# Nanobody Mutations Against a Kribbella Recombinase Family Protein

Target, a recombinase family protein from Kribbella: MTGKAPAVAYVNANLLITESEVTRVRESMARFADEWGYDLDRVHVEDRTSGRSAFNAMVTQLTAEDITTVLVPSLHHFAGIGHPVEVKNHLQLLTAGRVIPTGTT

Starting nanobody, numbered sequentially along the chain: QVQLQESGGGLVQAGGSLRLSCAASGRSFKINTMGWFRQAPGKEREFVAAISLSRDTTNYADSVKGRFTISRDNAKNTVYLQMNSLKPEDTAVYYCAAVILESSPNYDVYWGQGTQVTVSS

This is the structural model for those sequences.
Amino acid sequence: MTGKAPAVAYVNANLLITESEVTRVRESMARFADEWGYDLDRVHVEDRTSGRSAFNAMVTQLTAEDITTVLVPSLHHFAGIGHPVEVKNHLQLLTAGRVIPTGTT
Amino acid sequence: QVQLQESGGGLVQAGGSLRLSCAASGRSFKINTMGWFRQAPGKEREFVAAISLSRDTTNYADSVKGRFTISRDNAKNTVYLQMNSLKPEDTAVYYCAAVILESSPNYDVYWGQGTQVTVSS
């Protein structure tokens, strides 16, 4: 309740081999959020069956809740959506905010 | 379709100021945000600033905070970028951009043609 900035995260699990890797990435992003003062509300995870529905859900949450920070392990996680830098730029424009690569895989 | 027209670029000495304008025209409903990006030679296009429809949310790249101010004049469908204390590293083509969010999660992004800003030392 410390004035932490709200954030959401996006993870493309198709870049990860196992469920334990997904769990480790989620935990690492939570630690990043705690360390840097973000209130991480939700991690949206894309898998083999979701297409881009997790990305779409993230966009809906961002606009509905006026959230301006998106965490992502690296920009390559956007590759299923479009060119990673373009997706970053579009999200930063959409939210008037920031897309922050956390440095995990 | 939305068309974006930038103006106000030019050559200025370091420490000087410029004001960029971007006018939106065409059939634009529900423009969600407008903003500015820039691209220096040999670099990726990078975020500079954005402003929401309500003006409750603005954001700036760290490199421009405290020097640049984004604002909007709703009556003119125009956004402005006031650039103060300009540095040679601010030299770039500045692009206006707009997001239209017709029905979440679907959005469209529109870009202007760019206006050159050159800051000499």
């Amino acid at each position: 309740m410390t004035g932490k900035a709200p954030a959401v995260a996006y993870v493309n699990a198709n870049l990860l081999i196992t469920e334990s890797e997904v769990t480790r990435v989620r935990e690492s992003m939570a630690r990043f959020a705690d360390e840097w003062g973000y209130d991480l509300d939700r991690v949206h995870v894309e898998d083999r069956t979701s297409g881009r529905s997790a990305f779409n859900a993230m966009v809906t949450q961002l606009t509905a809740e006026d959230i301006t920070t998106v965490l992502v392990p690296s920009l390559h996680h956007f590759a299923g959506i479009g060119h990673p830098v373009e997706v970053k730029n579009h999200l930063q424009l959409l939210t008037a905010g920031r897309v922050i690569p956390t440095g995990t895989t | 379709q939305v068309q974006l027209q930038e103006s106000g670029g030019g050559l200025v000495q370091a420490g000087g100021s410029l004001r960029l304008s971007c006018a939106a025209s065409g059939r634009s409903f529900k423009i969600n945000t407008m903003g500015w990006f820039r691209q220096a030679p040999g670099k990726e296009r990078e975020f500079v600033a954005a402003i929401s429809l309500s003006r409750d949310t603005t954001n700036y790249a760290d490199s421009v905070k405290g020097r640049f101010t984004i604002s909007r004049d709703n009556a003119k469908n125009t956004v402005y970028l006031q650039m103060n204390s300009l540095k040679p590293e601010d030299t770039a083509v500045y692009y206006c951009a707009a997001v239209i969010l017709e029905s979440s999660p679907n959005y469209d992004v529109y870009w202007g043609q760019g206006t050159q800003v050159t800051v000499s030392s």

All structures and binding effects here are computed estimates, and none has been tested experimentally.

## Variant 1

Problem: The starting nanobody is the first baseline. Its Thr33 hydrogen-bonds to the target's Leu93 backbone, Thr57 grazes Thr68, Thr95 and Ala96, Ala97 rests on Leu93, and Pro105 on Asn56 and Val59. Is p.Thr33His/p.Thr57Ile/p.Ala97Tyr/p.Pro105Asn predicted to weaken binding?

Solution: Yes, greatly, so the baseline stays. No reliable pose emerges. Two new rings may crowd target Leu93, but no single mutation can be blamed.

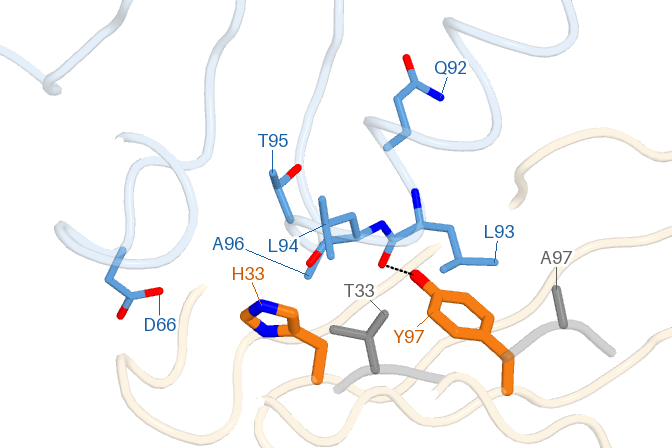
p.Thr33His/p.Ala97Tyr near target Leu93 and Leu94, with old side chains gray, new ones orange and target residues blue. Here and below, any dashes link polar atoms that lie close in one sampled model; the discussion ignores those that don't recur across predictions.

## Variant 2

Problem: Binder Ser52, in CDR2, has no stable contact, while Pro105, in CDR3, lies against target Asn56 and Val59. Where is p.Ser52Arg/p.Pro105Tyr predicted to land relative to the baseline?

Solution: Above it, and both mutations carry forward. Arg52 forms a salt bridge with target Asp66 and hydrogen-bonds to the Thr95 backbone. Tyr105 keeps proline's partners, and binder Ser104 gains contact with target Thr60. Charge pairing and a broader ring may both help.

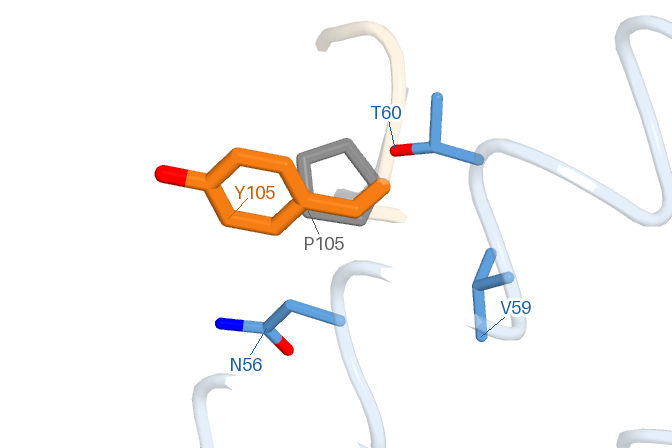
p.Pro105Tyr beside target Asn56, Val59 and Thr60.

## Variant 3

Problem: Binder Tyr105 covers Asn56 and Val59 on a target helix. Would p.Tyr105Lys be expected to mature affinity?

Solution: No, predicted affinity erodes sharply, and tyrosine stays. Lys105 only brushes target Asn56, Val59 and Thr60, and binder Ser104 loses a hydrogen bond and packing with Thr60. A flexible, charged chain probably cannot replace a ring on this uncharged patch.

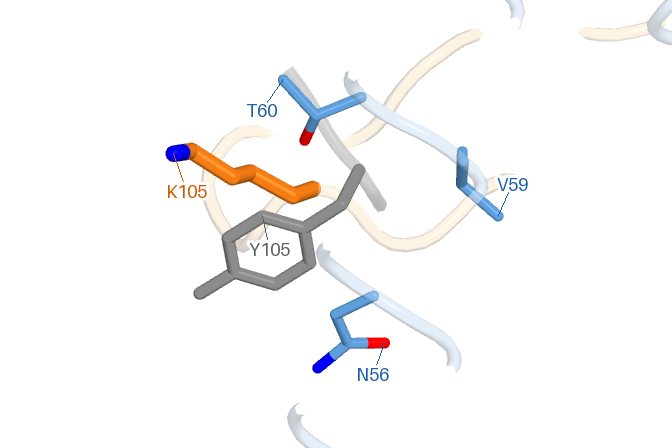
p.Tyr105Lys beside target Asn56, Val59 and Thr60.

## Variant 4

Problem: Binder Arg52 engages target Asp66 and the Thr95 backbone, and Val99, in CDR3, sits on Leu93 and Leu94. Does p.Arg52Asn/p.Val99Tyr make a weaker binder in the prediction?

Solution: Yes, far weaker, and it is set aside. The complex cannot be modeled with confidence. Asparagine lacks arginine's charge and reach, and tyrosine may be too large for the leucine patch.

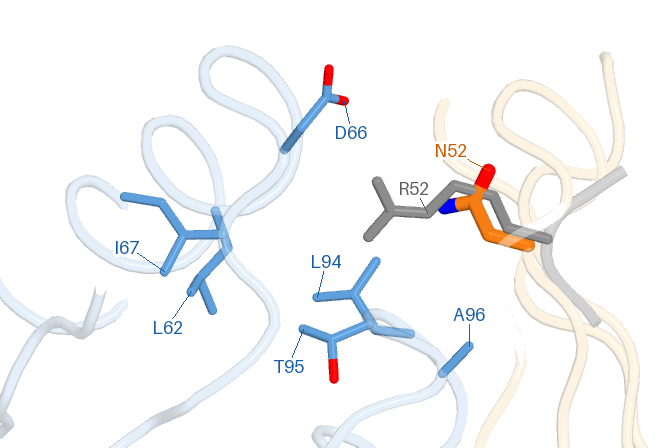
p.Arg52Asn near target Asp66, Thr95 and Ala96.

## Variant 5

Problem: In the baseline's CDR1, Asn32 grazes target Leu94, while Thr33 packs against Leu93 and bonds to the Leu94 backbone. Binder Arg52 holds target Asp66 and Thr95, and Tyr107 spans Val59, His90 and Leu94. Where does p.Asn32His/p.Thr33Asn/p.Arg52Asn/p.Tyr107His fall in predicted binding?

Solution: Far below the baseline, which stays. Asn33 bonds to both target leucines' backbones and His107 meets Thr63 and Leu94, but His32 and Asn52 touch little. Binder positions 52 and 55 both lose their salt bridges to target Asp66, a plausible part of the cost.

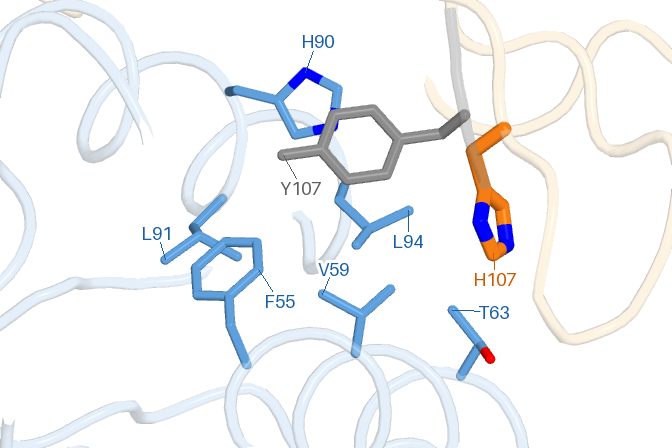
p.Tyr107His among target Val59, Thr63, His90 and Leu94.

## Variant 6

Problem: Binder Ser104, in CDR3, nestles against target Thr60 with side-chain and backbone hydrogen bonds. Would p.Ser104Tyr count as affinity-maturing in the model?

Solution: No, predicted affinity erodes, so serine stays. Tyr104 still leans on target Thr60 but loses those bonds, making a backbone hydrogen bond with Thr63 instead. The site seems to suit a hydroxyl held close to the main chain.

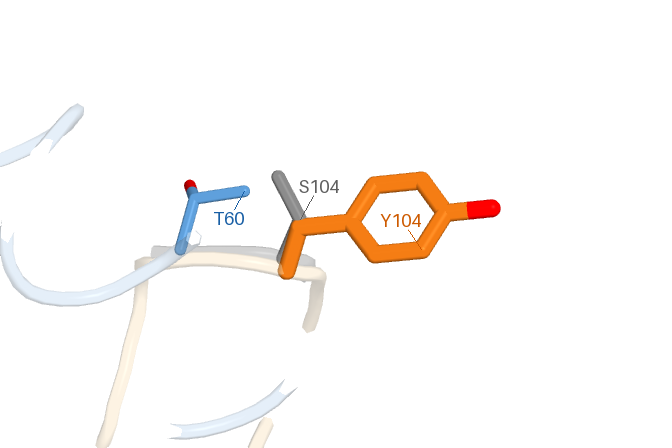
p.Ser104Tyr beside target Thr60.

## Variant 7

Problem: Binder Asn59, in CDR2, lies on the target's Ala96–Gly97 loop and bonds to the Gly97 backbone. Binder Leu101, in CDR3, touches target Thr63. Is p.Asn59Trp/p.Leu101Val expected to bind more weakly?

Solution: Yes, much more weakly, and neither mutation is kept. Trp59 extends to target Arg98 but gives up the hydrogen bond, while Val101 leaves Thr63 and only skims Leu94. Excess bulk at one site or lost reach at the other could be responsible.

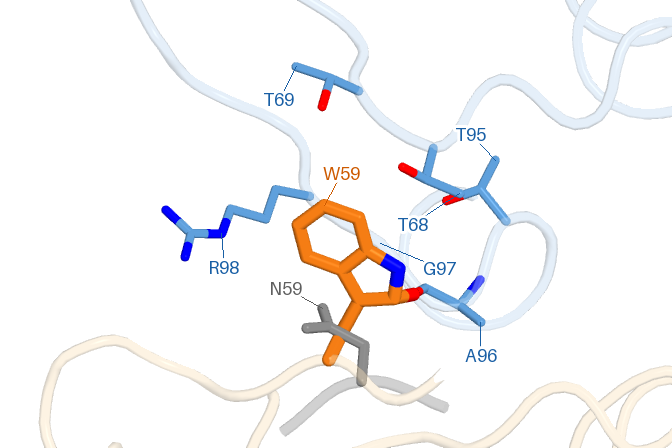
p.Asn59Trp over target Ala96, Gly97 and Arg98.

## Variant 8

Problem: Binder Thr33 presses on target Leu93 and hydrogen-bonds to the Leu94 backbone. Where does the prediction place p.Thr33Ser relative to the baseline?

Solution: Above it, making this the new baseline. Ser33 bonds to the target's Leu93 backbone. Binder Ala50 gains packing on Leu93 as Ala97 loses it, and Arg52 reaches the target's Thr63 backbone. Dropping a methyl group while keeping the hydroxyl may let the helix settle more comfortably.

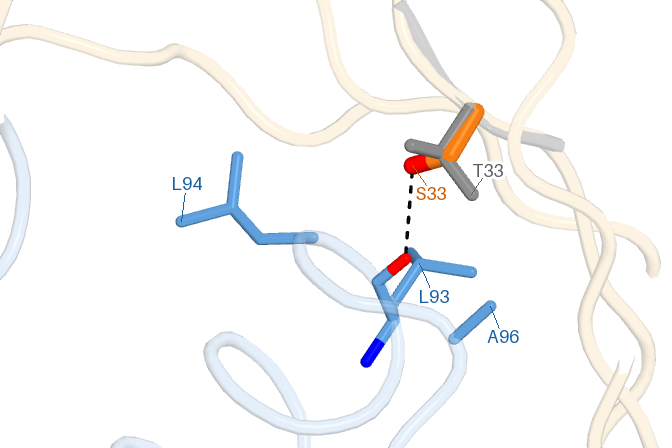
p.Thr33Ser near target Leu93, Leu94 and Ala96.

## Variant 9

Problem: Binder Asn32 bonds to the target's Leu94 backbone, Thr57 grazes Thr68 and Ala96, Asn59 lies on Ala96 and bonds to Gly97, and Leu101 touches Thr63. Would p.Asn32Trp/p.Thr57Phe/p.Asn59Thr/p.Leu101Met be predicted to mature affinity?

Solution: Yes, modeled affinity rises, and all four join the baseline. Trp32 keeps the backbone bond and, like Met101, covers target Thr63 and Leu94. Phe57 packs against Asp66 and Thr68, while Thr59 stays on the target loop without its hydrogen bond. Broader nonpolar coverage probably helps, though the credit cannot be divided.

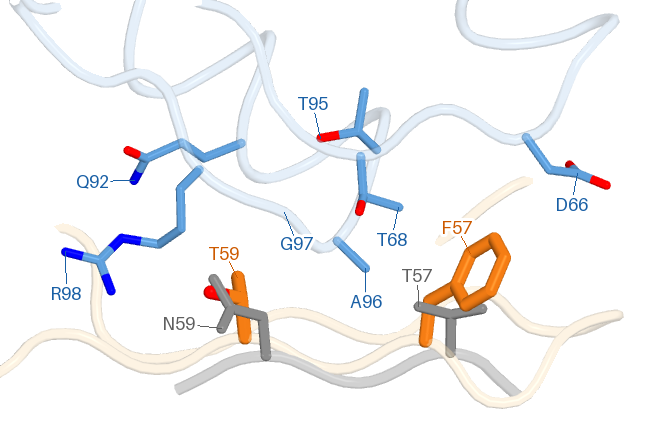
p.Asn59Thr/p.Thr57Phe near target Asp66, Thr68, Ala96 and Gly97.

## Variant 10

Problem: Binder Thr58 skims target Ala96, Thr59 rests on Ala96 and Gly97, Ser104 bonds to Thr60, and Val109 touches His90. Does p.Thr58Ala/p.Thr59Phe/p.Ser104Ile/p.Val109Asp weaken predicted binding?

Solution: Yes, so the baseline stands. Phe59 reaches target Arg98 and Asp109 bonds to His90, but Ala58 and Ile104 have no lasting contact. Binder Asp62 also loses its salt bridge to target Arg98. That loss and the missing Thr60 bonds may outweigh the gains.

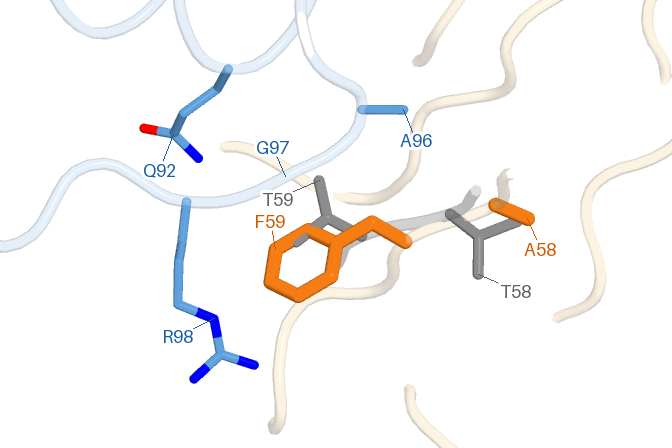
p.Thr59Phe/p.Thr58Ala near target Ala96, Gly97 and Arg98.

## Variant 11

Problem: Binder Ile51 and Ala97 lightly touch target Ala96 and Leu93, respectively. Binder Tyr105 covers target Asn56 and Val59, and Val109 meets His90. Where is p.Ile51Leu/p.Ala97Tyr/p.Tyr105Val/p.Val109Ile expected to land?

Solution: Far below the baseline, which stays. Leu51 changes little, Tyr97 and Ile109 press on target Leu93, and Val105 shifts to Thr60. Binder Trp32, Phe47 and Ala50 lose packing along the target's Gln92–Leu94 stretch, suggesting that added bulk displaces the helix.

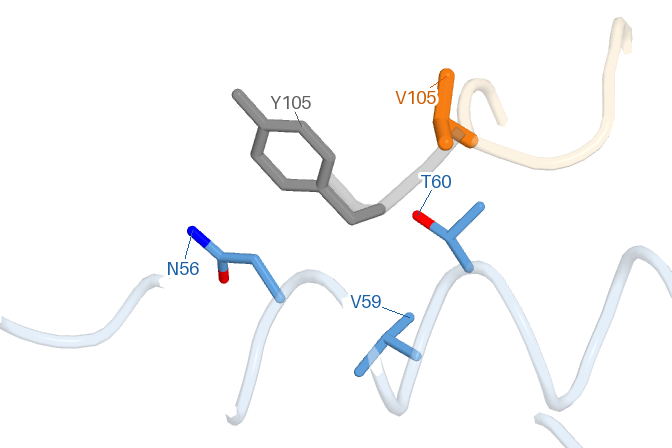
p.Tyr105Val beside target Asn56, Val59 and Thr60.

## Variant 12

Problem: Binder Gly35, in CDR1, just reaches target Leu93, and Phe57 lies against Asp66 and Thr68. Would p.Gly35Asp/p.Phe57Gly be an affinity-maturing change in the model?

Solution: No, predicted affinity drops steeply, and both are discarded. No dependable pose is found. Aspartate may bury a charge beside the target leucine, while glycine removes the ring's packing surface.

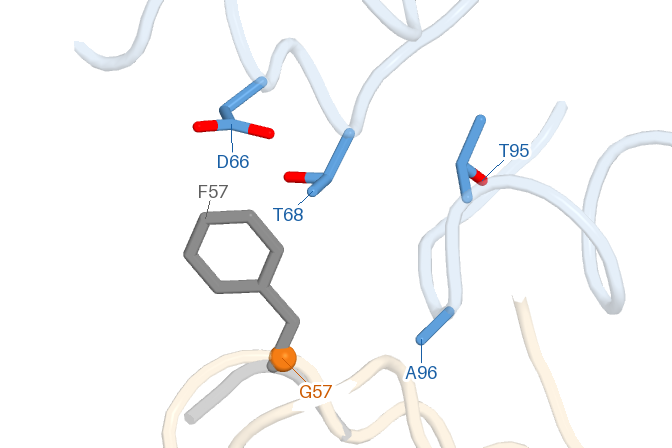
p.Phe57Gly near target Asp66 and Thr68, with the variant laid onto the baseline's pose.

## Variant 13

Problem: Binder Arg52 pairs with target Asp66, and Tyr107 spans Val59, His90 and Leu94. Is p.Arg52Met/p.Tyr107Val predicted to be a weaker binder?

Solution: Yes, by a wide margin, leaving the baseline unchanged. Met52 touches target Thr95 but cannot form a salt bridge, and Val107 scarcely reaches Leu94. Losing the charge pair, the grip on His90 or both probably explains the drop.

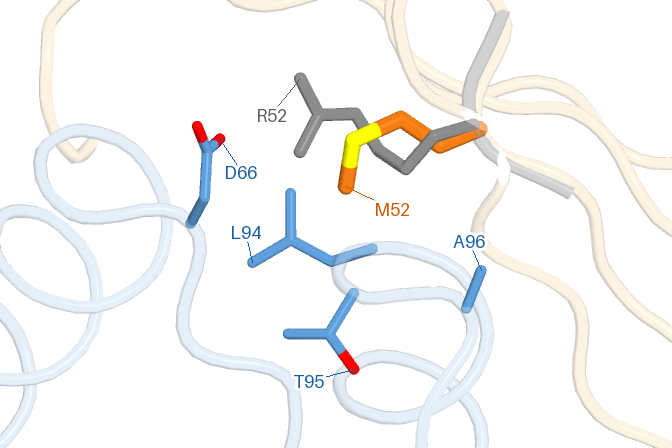
p.Arg52Met near target Asp66 and Thr95.

## Variant 14

Problem: Binder Tyr105 rests on target Asn56 and Val59, and Tyr107 on Val59, His90 and Leu94. Where does p.Tyr105Phe/p.Tyr107Asn land in the prediction?

Solution: About on par with the baseline, so the tyrosines stay. Phe105 keeps target Asn56, and Asn107 hydrogen-bonds to His90 through side chain and backbone. Polar contacts may offset the lost packing, so a ring at binder position 107 appears dispensable.

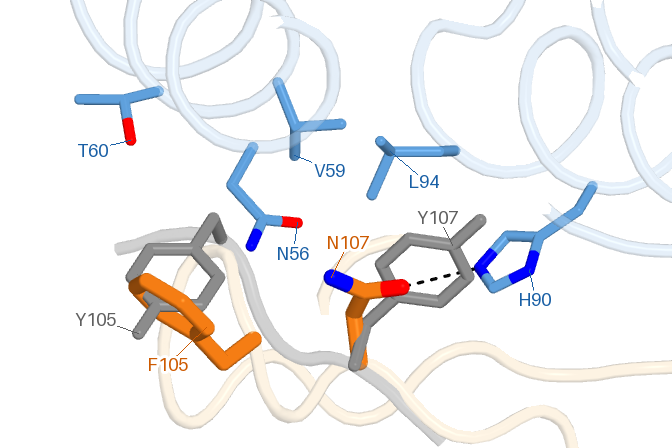
p.Tyr107Asn/p.Tyr105Phe near target Asn56, Val59, His90 and Leu94.

## Variant 15

Problem: In CDR2, binder Ala50 fits against target Leu93 and Ala96, and Thr58 grazes Ala96. Would p.Ala50Lys/p.Thr58Ile be expected to mature affinity?

Solution: No, predicted affinity erodes badly, and neither is kept. Lys50 retains target Ala96 and bonds to the Leu94 backbone but leaves Leu93, while Ile58 finds no steady partner. Binder Trp32, Phe47 and Arg55 lose packing, perhaps because a long, charged chain disturbs a snug nonpolar site.

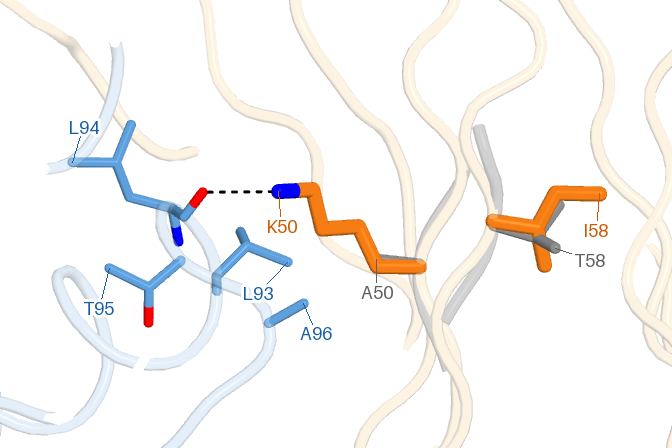
p.Ala50Lys/p.Thr58Ile near target Leu93, Leu94 and Ala96, with the old binder laid onto the new pose.

## Variant 16

Problem: Binder Ser33 bonds to the target's Leu93 backbone, and Arg52 pairs with Asp66. Does p.Ser33Lys/p.Arg52Lys give a weaker binder in the model?

Solution: Yes, far weaker, and the baseline holds. The pose is too uncertain to read contacts from. Lys52 preserves the charge, so crowding by Lys33 is a reasonable suspect, although arginine's shape could also matter.

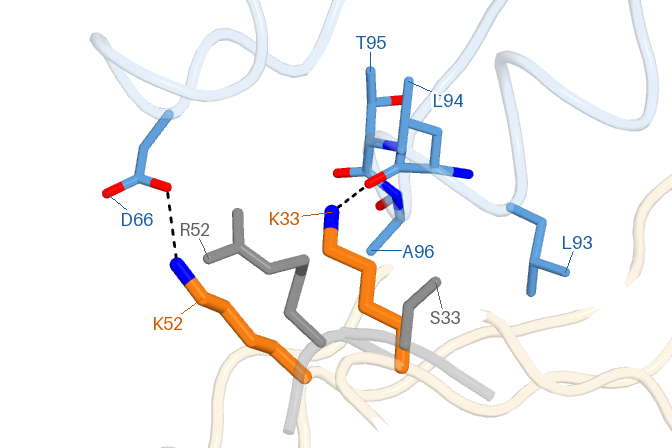
p.Ser33Lys/p.Arg52Lys near target Asp66, Leu93 and Leu94.

## Variant 17

Problem: Binder Ser104 packs against target Thr60 and hydrogen-bonds to it. Where is p.Ser104Thr predicted to land relative to the baseline?

Solution: Roughly level, so serine stays. Thr104 reproduces the same contacts with target Thr60. Together with the tyrosine and isoleucine variants, this suggests that a short hydroxyl-bearing side chain is what counts.

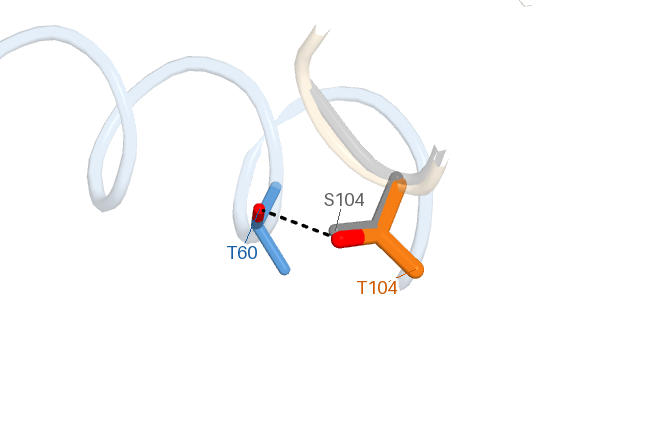
p.Ser104Thr beside target Thr60.

## Variant 18

Problem: Binder Ser33 bonds to the target's Leu93 backbone, Ala50 touches Leu93 and Ala96, Thr59 rests on Ala96 and Gly97, and Val99 on Leu93 and Leu94. Would p.Ser33Tyr/p.Ala50Glu/p.Thr59Leu/p.Val99Ile mature predicted affinity?

Solution: No, it falls heavily, and none is kept. No credible pose results. Every mutation adds bulk, and one adds charge, so the target's Leu93–Gly97 segment may no longer fit.

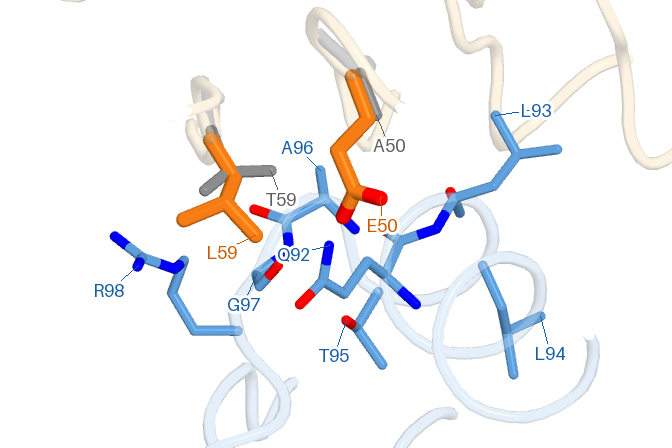
p.Thr59Leu/p.Ala50Glu near target Leu93, Ala96 and Gly97, with the variant laid onto the baseline's pose.

## Variant 19

Problem: In CDR3, binder Ala97 brushes target Leu93, and Val99 sits on Leu93 and Leu94. Is p.Ala97Gly/p.Val99Phe expected to weaken binding?

Solution: Yes, greatly, so the baseline remains. Gly97 and Phe99 keep the same target partners, so their own contacts do not explain the drop. Elsewhere, binder Ala50, Phe57 and Ser104 lose contacts, hinting that the larger ring shifts the fit.

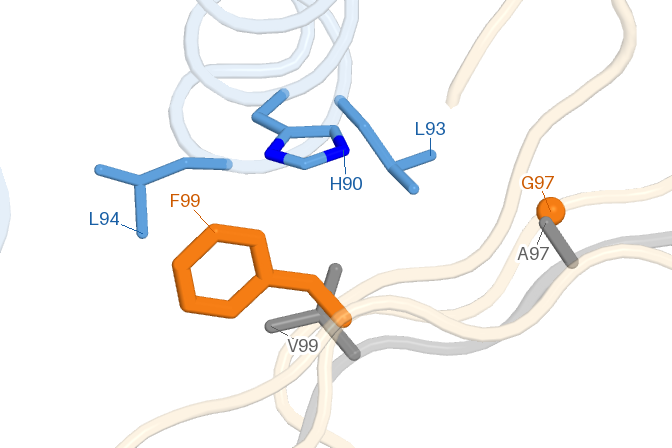
p.Val99Phe/p.Ala97Gly near target His90, Leu93 and Leu94.

## The final design

The best design is variant 9, which carries p.Asn32Trp/p.Thr33Ser/p.Ser52Arg/p.Thr57Phe/p.Asn59Thr/p.Leu101Met/p.Pro105Tyr. It is predicted to bind far better than the starting nanobody, with a confidently modeled interface.

Final sequence: QVQLQESGGGLVQAGGSLRLSCAASGRSFKIWSMGWFRQAPGKEREFVAAIRLSRDFTTYADSVKGRFTISRDNAKNTVYLQMNSLKPEDTAVYYCAAVIMESSYNYDVYWGQGTQVTVSS

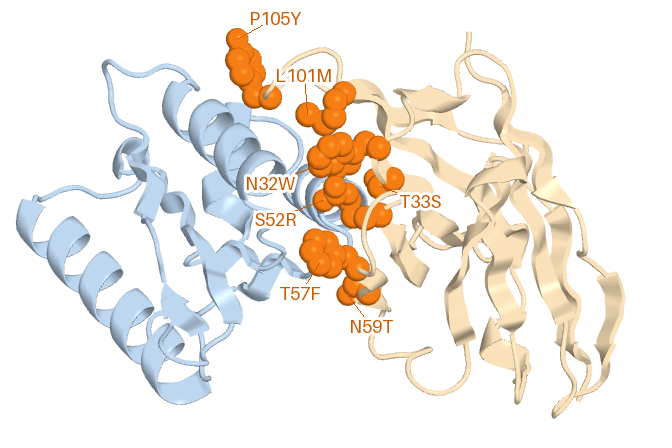
The final complex, with the target pale blue, the binder pale orange and side chains that differ from the start as orange spheres.

## What this target wants

The predictions favor a close fit around target Leu93 and Leu94. The binder supplies a small hydroxyl at 33, compact nonpolar residues at 50 and 99, and framework Phe37 and Phe47 along the same helix. Larger side chains suit the periphery, where binder Trp32 and Met101 cover target Thr63 and Leu94, and Phe57 meets Asp66 and Thr68.

They also favor charge pairing: binder Arg52 and Arg55 with target Asp66, and binder Asp62 with target Arg98. In CDR3, they favor serine or threonine at 104 for target Thr60, an aromatic ring at 105 for Asn56, and a residue at 107 that engages His90 by packing or hydrogen bonding.

The predictions disfavor lysine at binder position 105 and tyrosine at 104, each tested alone. Combined mutations give less certain warnings against replacing binder Arg52, placing large rings at 59, or adding bulk or charge at 33, 35, 50, 97 and 99.